The target was an HPr-rel-A system PqqD family peptide chaperone from Sphingomonadaceae. Its binding site combined exposed strand edges, hydrophobic patches on strands and helices, and acidic loop residues.

Target sequence: MRYKVAPREALRVVPLDALTLVYHRASGITHIVDAPVPEILEALTEPLDADDLLAKLSETFDLADADPAALAARLDELAAVGLVERL

Starting minibinder, 93 residues: SLFLQGIPFAELSPDQQRKVINMMFRVSKVFLKVAGIEGVSDDKIREVIKNAVRDALNAKEPKDPAEILHNVFSVFNPDGRRIDWLDIKIVRR

This is the structural model for those sequences.
Amino acid sequence: MRYKVAPREALRVVPLDALTLVYHRASGITHIVDAPVPEILEALTEPLDADDLLAKLSETFDLADADPAALAARLDELAAVGLVERL
Amino acid sequence: SLFLQGIPFAELSPDQQRKVINMMFRVSKVFLKVAGIEGVSDDKIREVIKNAVRDALNAKEPKDPAEILHNVFSVFNPDGRRIDWLDIKIVRR
């Protein structure tokens, strides 16, 4: 399963230091997120599967005990709210 | 972020409490702008935050910053449909 961030016109992303607001235009819902969600969305500007995404996030975060299946579950949560697309 | 750590607001240091309150103000301003809600002054936002913090400090159950901010947003968005908290964790060391 590969994932890609929602189209640029679908989201408005506003970073505020410790938090980031992600407005989803179609739903009108504002999501309040913390790291690593902004980094996930940035990494998914190109399609990645969970294994490749985990490897990319490890450049920024210490993910020694991270599980690709757990990451995939979190990506499915983001897809359910329209922040990412499943390909 | 102190908002997603689950630490009760009352257990934060005074400096951490100030940072949380300042972030609540900044988040509220951006939310109002994005939601297209007009007519809410900066002083009104600060009043709503002050009241939510006071209520949280007087509550029988401890409240963390995320719960307080949710209550702040309930004043501006009584339907609760324009805001969603995403608590997504990836295991860290």

Every structure and binding outcome here came from prediction, and none was measured.

At the start, the binder's first helix lay against target Val14, Leu16 and Leu21, while its first strand paired with target Thr30 and Ile32. Each step made one or more replacements in the template, meaning the best design so far.

## Step 1: S1L and R82S

In silico, the affinity of the S1L and R82S variant declined relative to the template. Binder Ser1 had touched target Ala18 and made a backbone hydrogen bond to target Asp34, while binder Arg82 had paired with target Thr30. The variant could not be placed reliably, so its contacts offered no explanation. Neither replacement was kept.

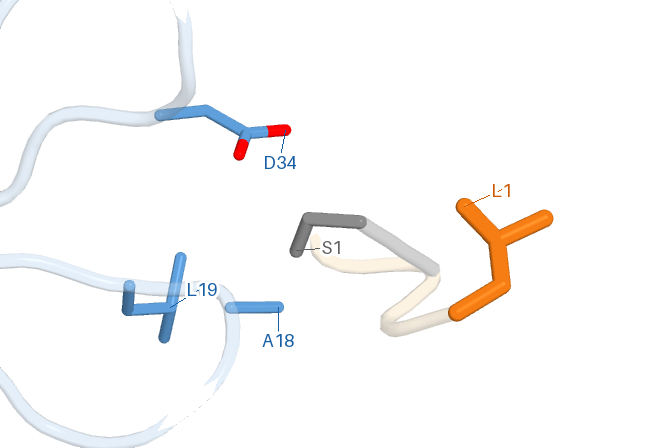
S1L near target Ala18, Leu19 and Asp34, with the old side chain gray, the new one orange and target residues blue. Dashes in these pictures mark polar contacts in a single prediction; some don't hold up in repeat predictions, and the text doesn't count them.

## Step 2: S1I

Carrying S1I, the modelled complex appeared less stable than the template, which was retained. Again the binding geometry was uncertain. Together with the previous step, this suggested that a small polar residue suited the spot beside target Asp34 better than a bulky hydrophobic one.

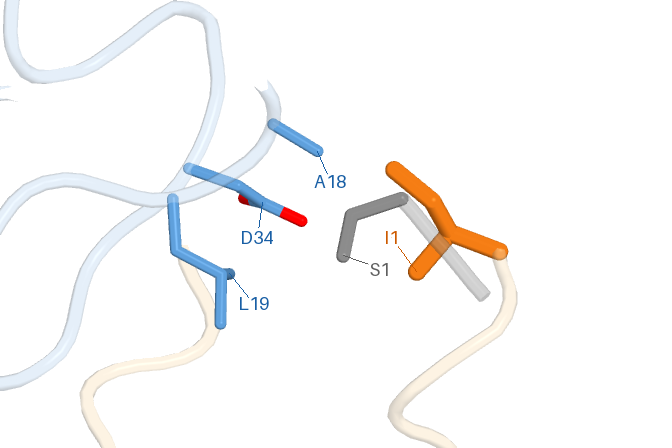
S1I beside target Ala18, Leu19 and Asp34.

## Step 3: R81F

For the R81F variant, binding was expected to be far stronger, and it became the template. The arginine had only grazed target Ile29, and the phenylalanine merely brushed Ile29 and Thr30. However, the binder shifted: its Gly80 and Arg82 gained backbone hydrogen bonds with target Thr30 and Ile32, respectively, while its Ser1 and Met23 lost contacts. The benefit may therefore have come indirectly, through better strand pairing.

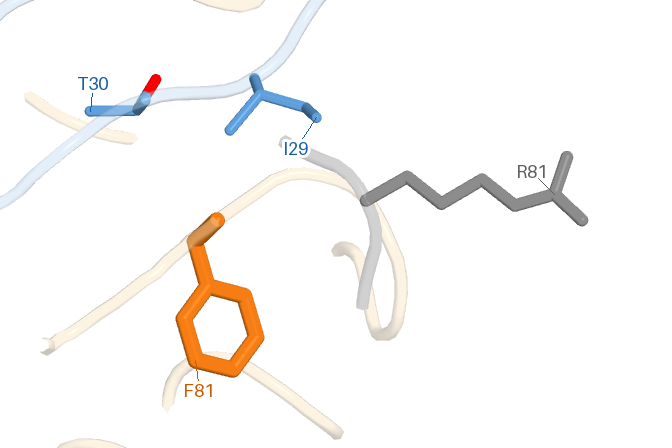
R81F near target Ile29 and Thr30, with the old binder overlaid on the new pose.

## Step 4: F73I, I83Q and R93M

Together, F73I, I83Q and R93M greatly weakened predicted binding and were dropped. Binder Phe73 and Ile83 had both rested on target Ile32; the smaller Ile73 lost dependable contact, and polar Gln83 hardly reached it. Binder Met93 met target Phe61, as the arginine had. Poorer hydrophobic cover for Ile32 was a plausible cause, though no replacement was isolated.

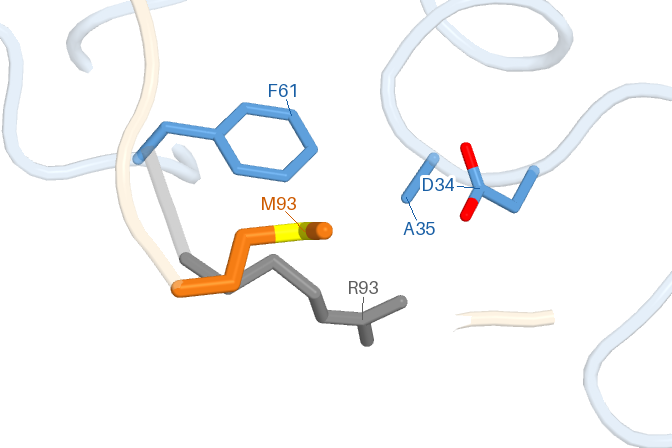
R93M with target Asp34, Ala35 and Phe61.

## Step 5: L4H

The read on L4H was probably no real difference in predicted affinity, so the template stood. Binder Leu4 had touched target Leu19 and Asp34. Histidine gave up Leu19 but hydrogen-bonded to Asp34, and binder Ser1 and Met23 recovered contacts. These gains may have offset the lost hydrophobic contact.

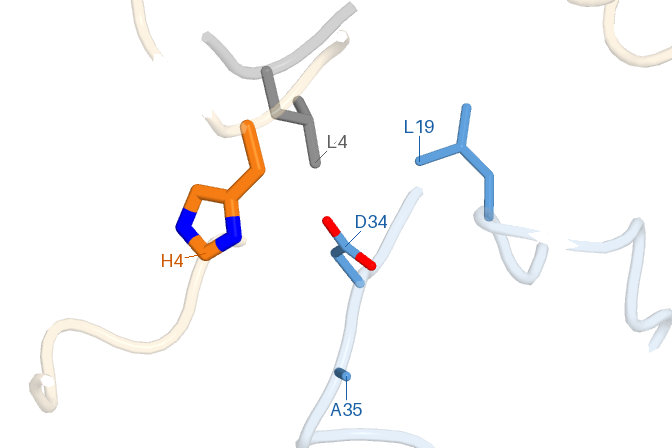
L4H beside target Leu19, Asp34 and Ala35.

## Step 6: L86I

In silico, the L86I variant's affinity was on par with the template's, and leucine stayed. Both isomers touched target Val37, but isoleucine exchanged target Val33 for Arg74. The position seemed to tolerate a change of branching at the same size.

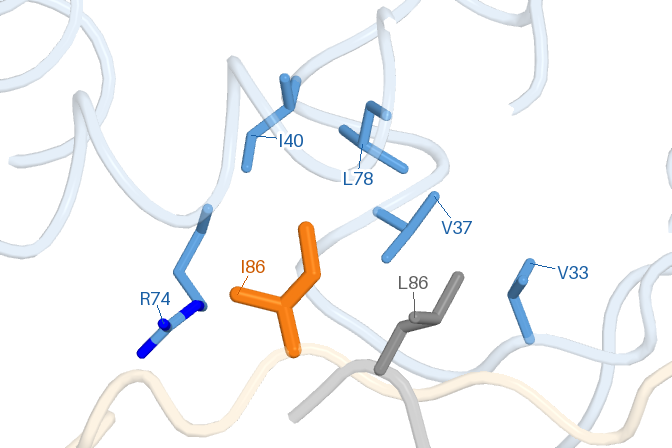
L86I among target Val33, Val37, Ile40, Arg74 and Leu78.

## Step 7: L4S and K19Y

Carrying L4S and K19Y, the modelled complex appeared more stable, and both entered the template. Binder Ser4 traded contact with target Leu19 for a hydrogen bond to Asp34. Binder Tyr19 hydrogen-bonded to target Asp17, where lysine had made no lasting contact, although binder Arg26 lost its salt bridge to that aspartate. Hydroxyl groups are good partners for carboxylates, so either replacement could have contributed.

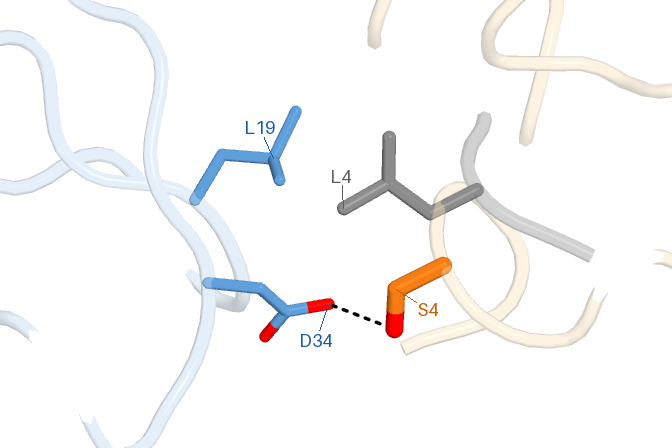
L4S beside target Leu19 and Asp34.

## Step 8: G80V, R82I and W85M

For the G80V, R82I and W85M variant, binding was expected to be weaker, and it was set aside. Binder positions 80 and 82 kept their backbone pairing. Binder Trp85 had spanned target Leu19, Ile32, Val33 and Asp34, whereas methionine reached only Asp34. Losing the broad ring may have mattered, but its effect could not be separated from the others.

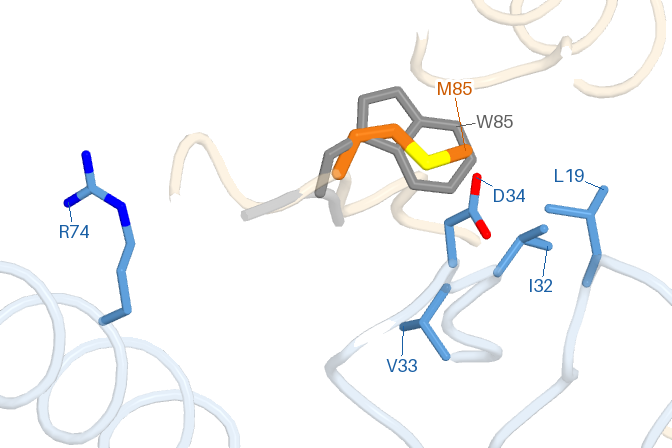
W85M with target Leu19, Ile32, Val33, Asp34 and Arg74.

## Step 9: F3R and F31I

F3R with F31I sharply weakened predicted binding, and neither was kept. Binder Ile31 preserved contact with target Thr30. Binder Arg3 still touched target Leu19 and added a salt bridge to target Asp34, but binder Ser1 and Ser4 lost their hydrogen bonds to that residue. The arginine may have displaced useful partners, and removing either aromatic ring could also have been costly.

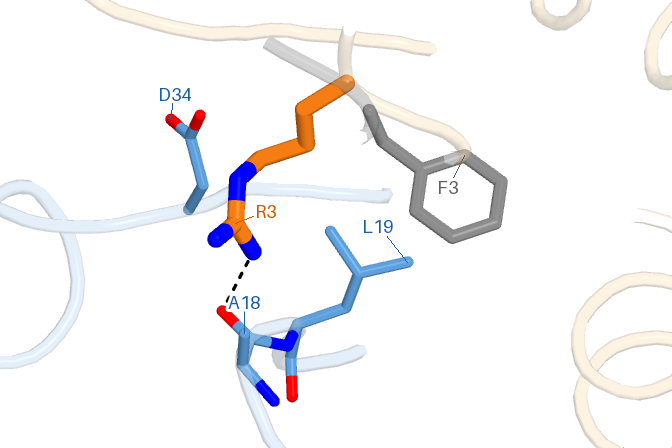
F3R near target Ala18, Leu19 and Asp34.

## Step 10: D84I

The read on D84I was probably a large gain in predicted affinity, and it joined the template. Binder Asp84 had hydrogen-bonded to target His31. Isoleucine lay against that ring instead and kept the backbone bond to target Ile32, while binder Arg82 took up hydrogen bonding to His31. Isoleucine also favors strands, so it plausibly supported the pairing while adding nonpolar contact.

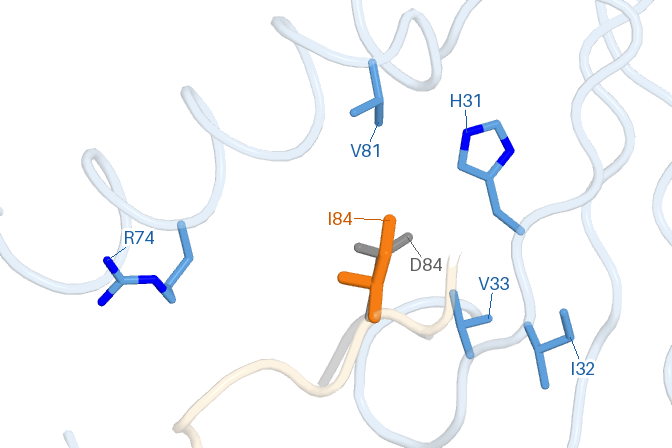
D84I with target His31, Ile32, Val33, Arg74 and Val81.

## Step 11: R26E and I90Q

In silico, affinity with R26E and I90Q fell far below the template's, and both were discarded. Binder Ile90 had nestled among target Ala35, Pro36, Phe61 and Leu63. Glutamine held no stable contact, and binder Val91 lost its backbone pairing with target Asp62. Binder Glu26 no longer brushed target Asp17. Vacating the hydrophobic patch probably hurt, perhaps compounded by repulsion between Glu26 and Asp17.

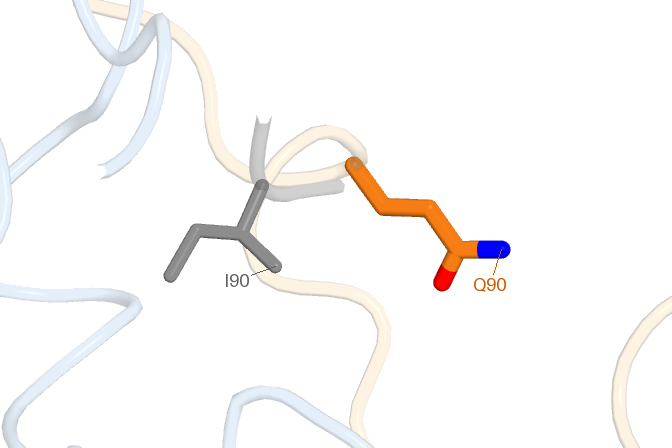
I90Q, with the old binder overlaid on the new pose.

## Step 12: M23A, G80W and L86F

Carrying M23A, G80W and L86F, the modelled complex appeared far less stable, so the template stood. Binder Met23 had covered target Leu16, Asp17 and Leu19; alanine only grazed Ala18, and binder Tyr19 lost its hold on target Asp17. Binder Trp80 added contact with target Gly28, and binder Phe86 reached further across the target's helices. Those additions may have brought strain, or failed to repay the loss of methionine.

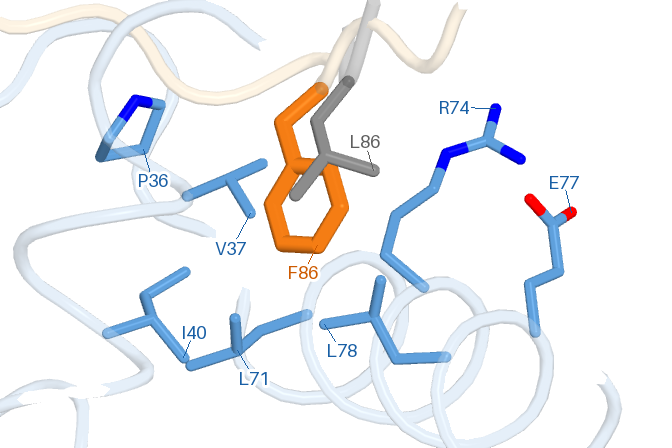
L86F among target Pro36, Val37, Ile40, Leu71, Arg74, Glu77 and Leu78.

## Step 13: D87T

For the D87T variant, binding was expected to be far weaker, and aspartate stayed. Both side chains only skimmed target Arg74, so direct contacts did not explain the drop. Binder Arg82, Ile88 and Arg93 lost interactions, hinting that aspartate supported the loop's shape. Its charge may also have attracted target Arg74 from a distance.

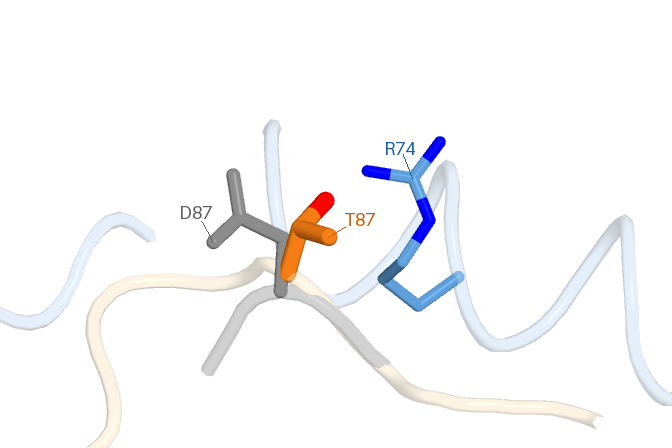
D87T beside target Arg74.

## Step 14: V34L, W85F and V91S

Together, V34L, W85F and V91S strengthened predicted binding and formed the new template. Binder Leu34 kept valine's contacts with target Arg12 and Tyr23 and also reached Leu21. Binder Phe85 retained tryptophan's contacts except target Ile32, and binder Ser91 preserved backbone pairing with target Asp62. A closer hydrophobic fit was a possible reason, but the credit belonged to the group.

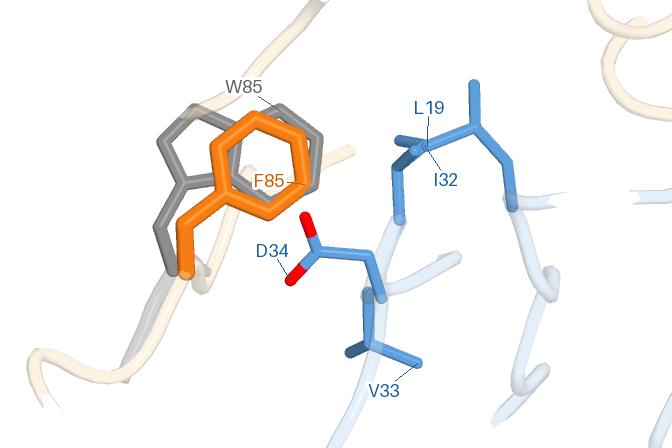
W85F with target Leu19, Ile32, Val33 and Asp34.

## Step 15: L34W

The read on L34W was probably no real change in predicted affinity, and leucine remained. Tryptophan added target Val14 and Thr30 to leucine's contacts. However, binder Val27 lost target Leu19, and binder Val30 lost target Val14 and Leu16. The larger ring seemed to gain at its neighbors' expense.

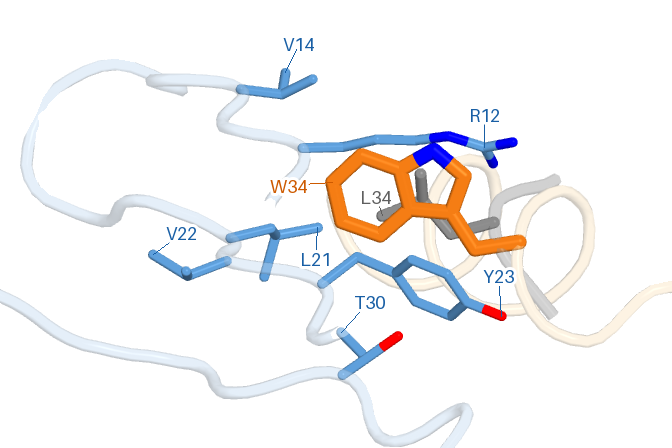
L34W among target Arg12, Val14, Leu21, Val22, Tyr23 and Thr30.

## Step 16: I83N and F85H

In silico, affinity with I83N and F85H declined steeply, and neither was adopted. Binder Asn83 scarcely reached target Ile32, where isoleucine had rested. Binder His85 lost phenylalanine's contacts with target Leu19, Val33 and Asp34. More polar side chains apparently suited this largely hydrophobic surface poorly, although their separate costs were unknown.

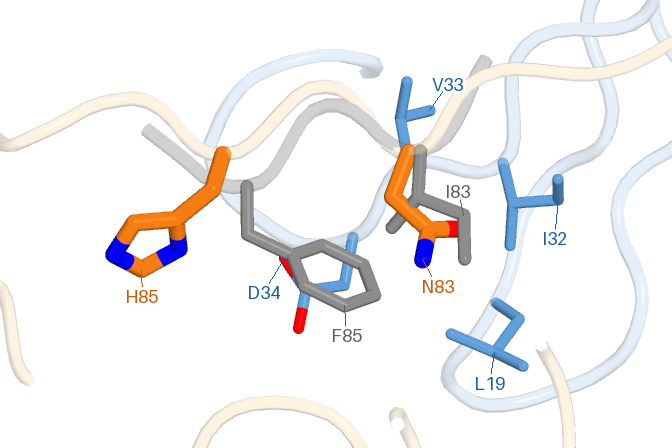
F85H and I83N near target Leu19, Ile32, Val33 and Asp34.

## Step 17: V30F

Carrying V30F, the modelled complex appeared as stable as the template, which was retained. Binder Val30 had touched target Val14, Leu16 and Leu21, and phenylalanine kept Val14 and Leu16. The extra bulk seemed tolerated but reached no new partner.

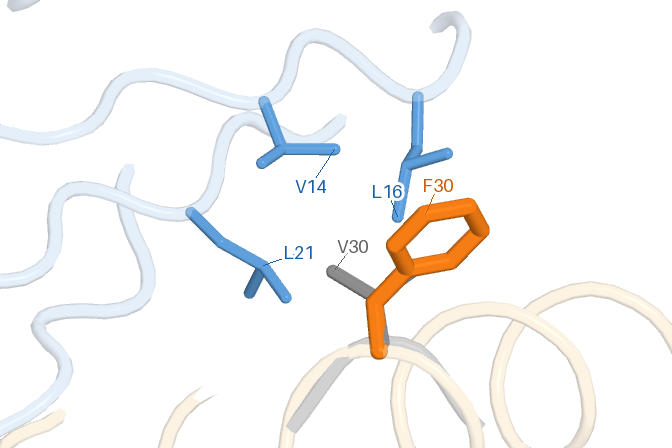
V30F beside target Val14, Leu16 and Leu21.

## The resulting design and what the target favored

The best design of the series came from step 14 and carried L4S, K19Y, V34L, R81F, D84I, W85F and V91S. It was predicted to bind far better than the start, with a confidently modelled interface.

Final sequence: SLFSQGIPFAELSPDQQRYVINMMFRVSKVFLKLAGIEGVSDDKIREVIKNAVRDALNAKEPKDPAEILHNVFSVFNPDGFRIIFLDIKISRR

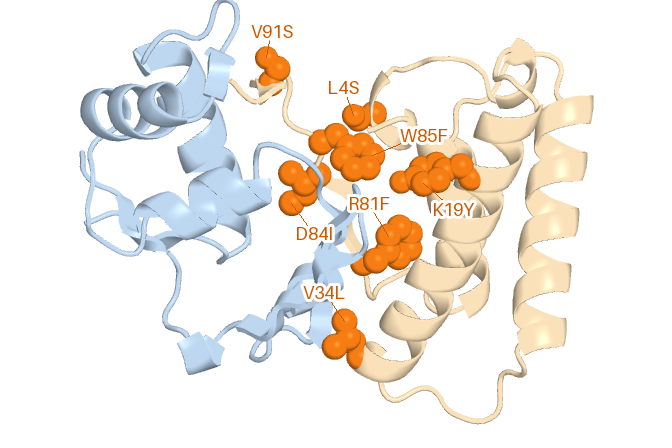
The whole final complex, with the target pale blue, the binder pale orange and side chains that differ from the start as orange spheres.

The predictions favored a binder anchored by backbone pairing, with its positions 80, 82 and 84 along target Thr30 and Ile32, and its positions 89, 91 and 93 along target Ala64, Asp62 and Thr60. The clearest side-chain preferences were binder Phe81 and Ile84, each supported by a single replacement.

Combined replacements suggested keeping binder Phe73 and Ile83 over target Ile32, a hydrophobic aromatic ring at binder position 85, binder Ile90 by target Phe61, and binder Met23 and Leu34 on the helix face. Near the acidic loops, the models favored hydrogen-bond donors: binder Ser1 and Ser4 for target Asp34, and binder Tyr19 for target Asp17. Binder Asp87 was worth preserving despite its slight contact.

The predictions argued against bulky hydrophobic residues at binder position 1 and, with less certain attribution, arginine at 3 or polar residues at 83, 85 and 90. Larger rings at binder positions 30 and 34 brought no predicted benefit.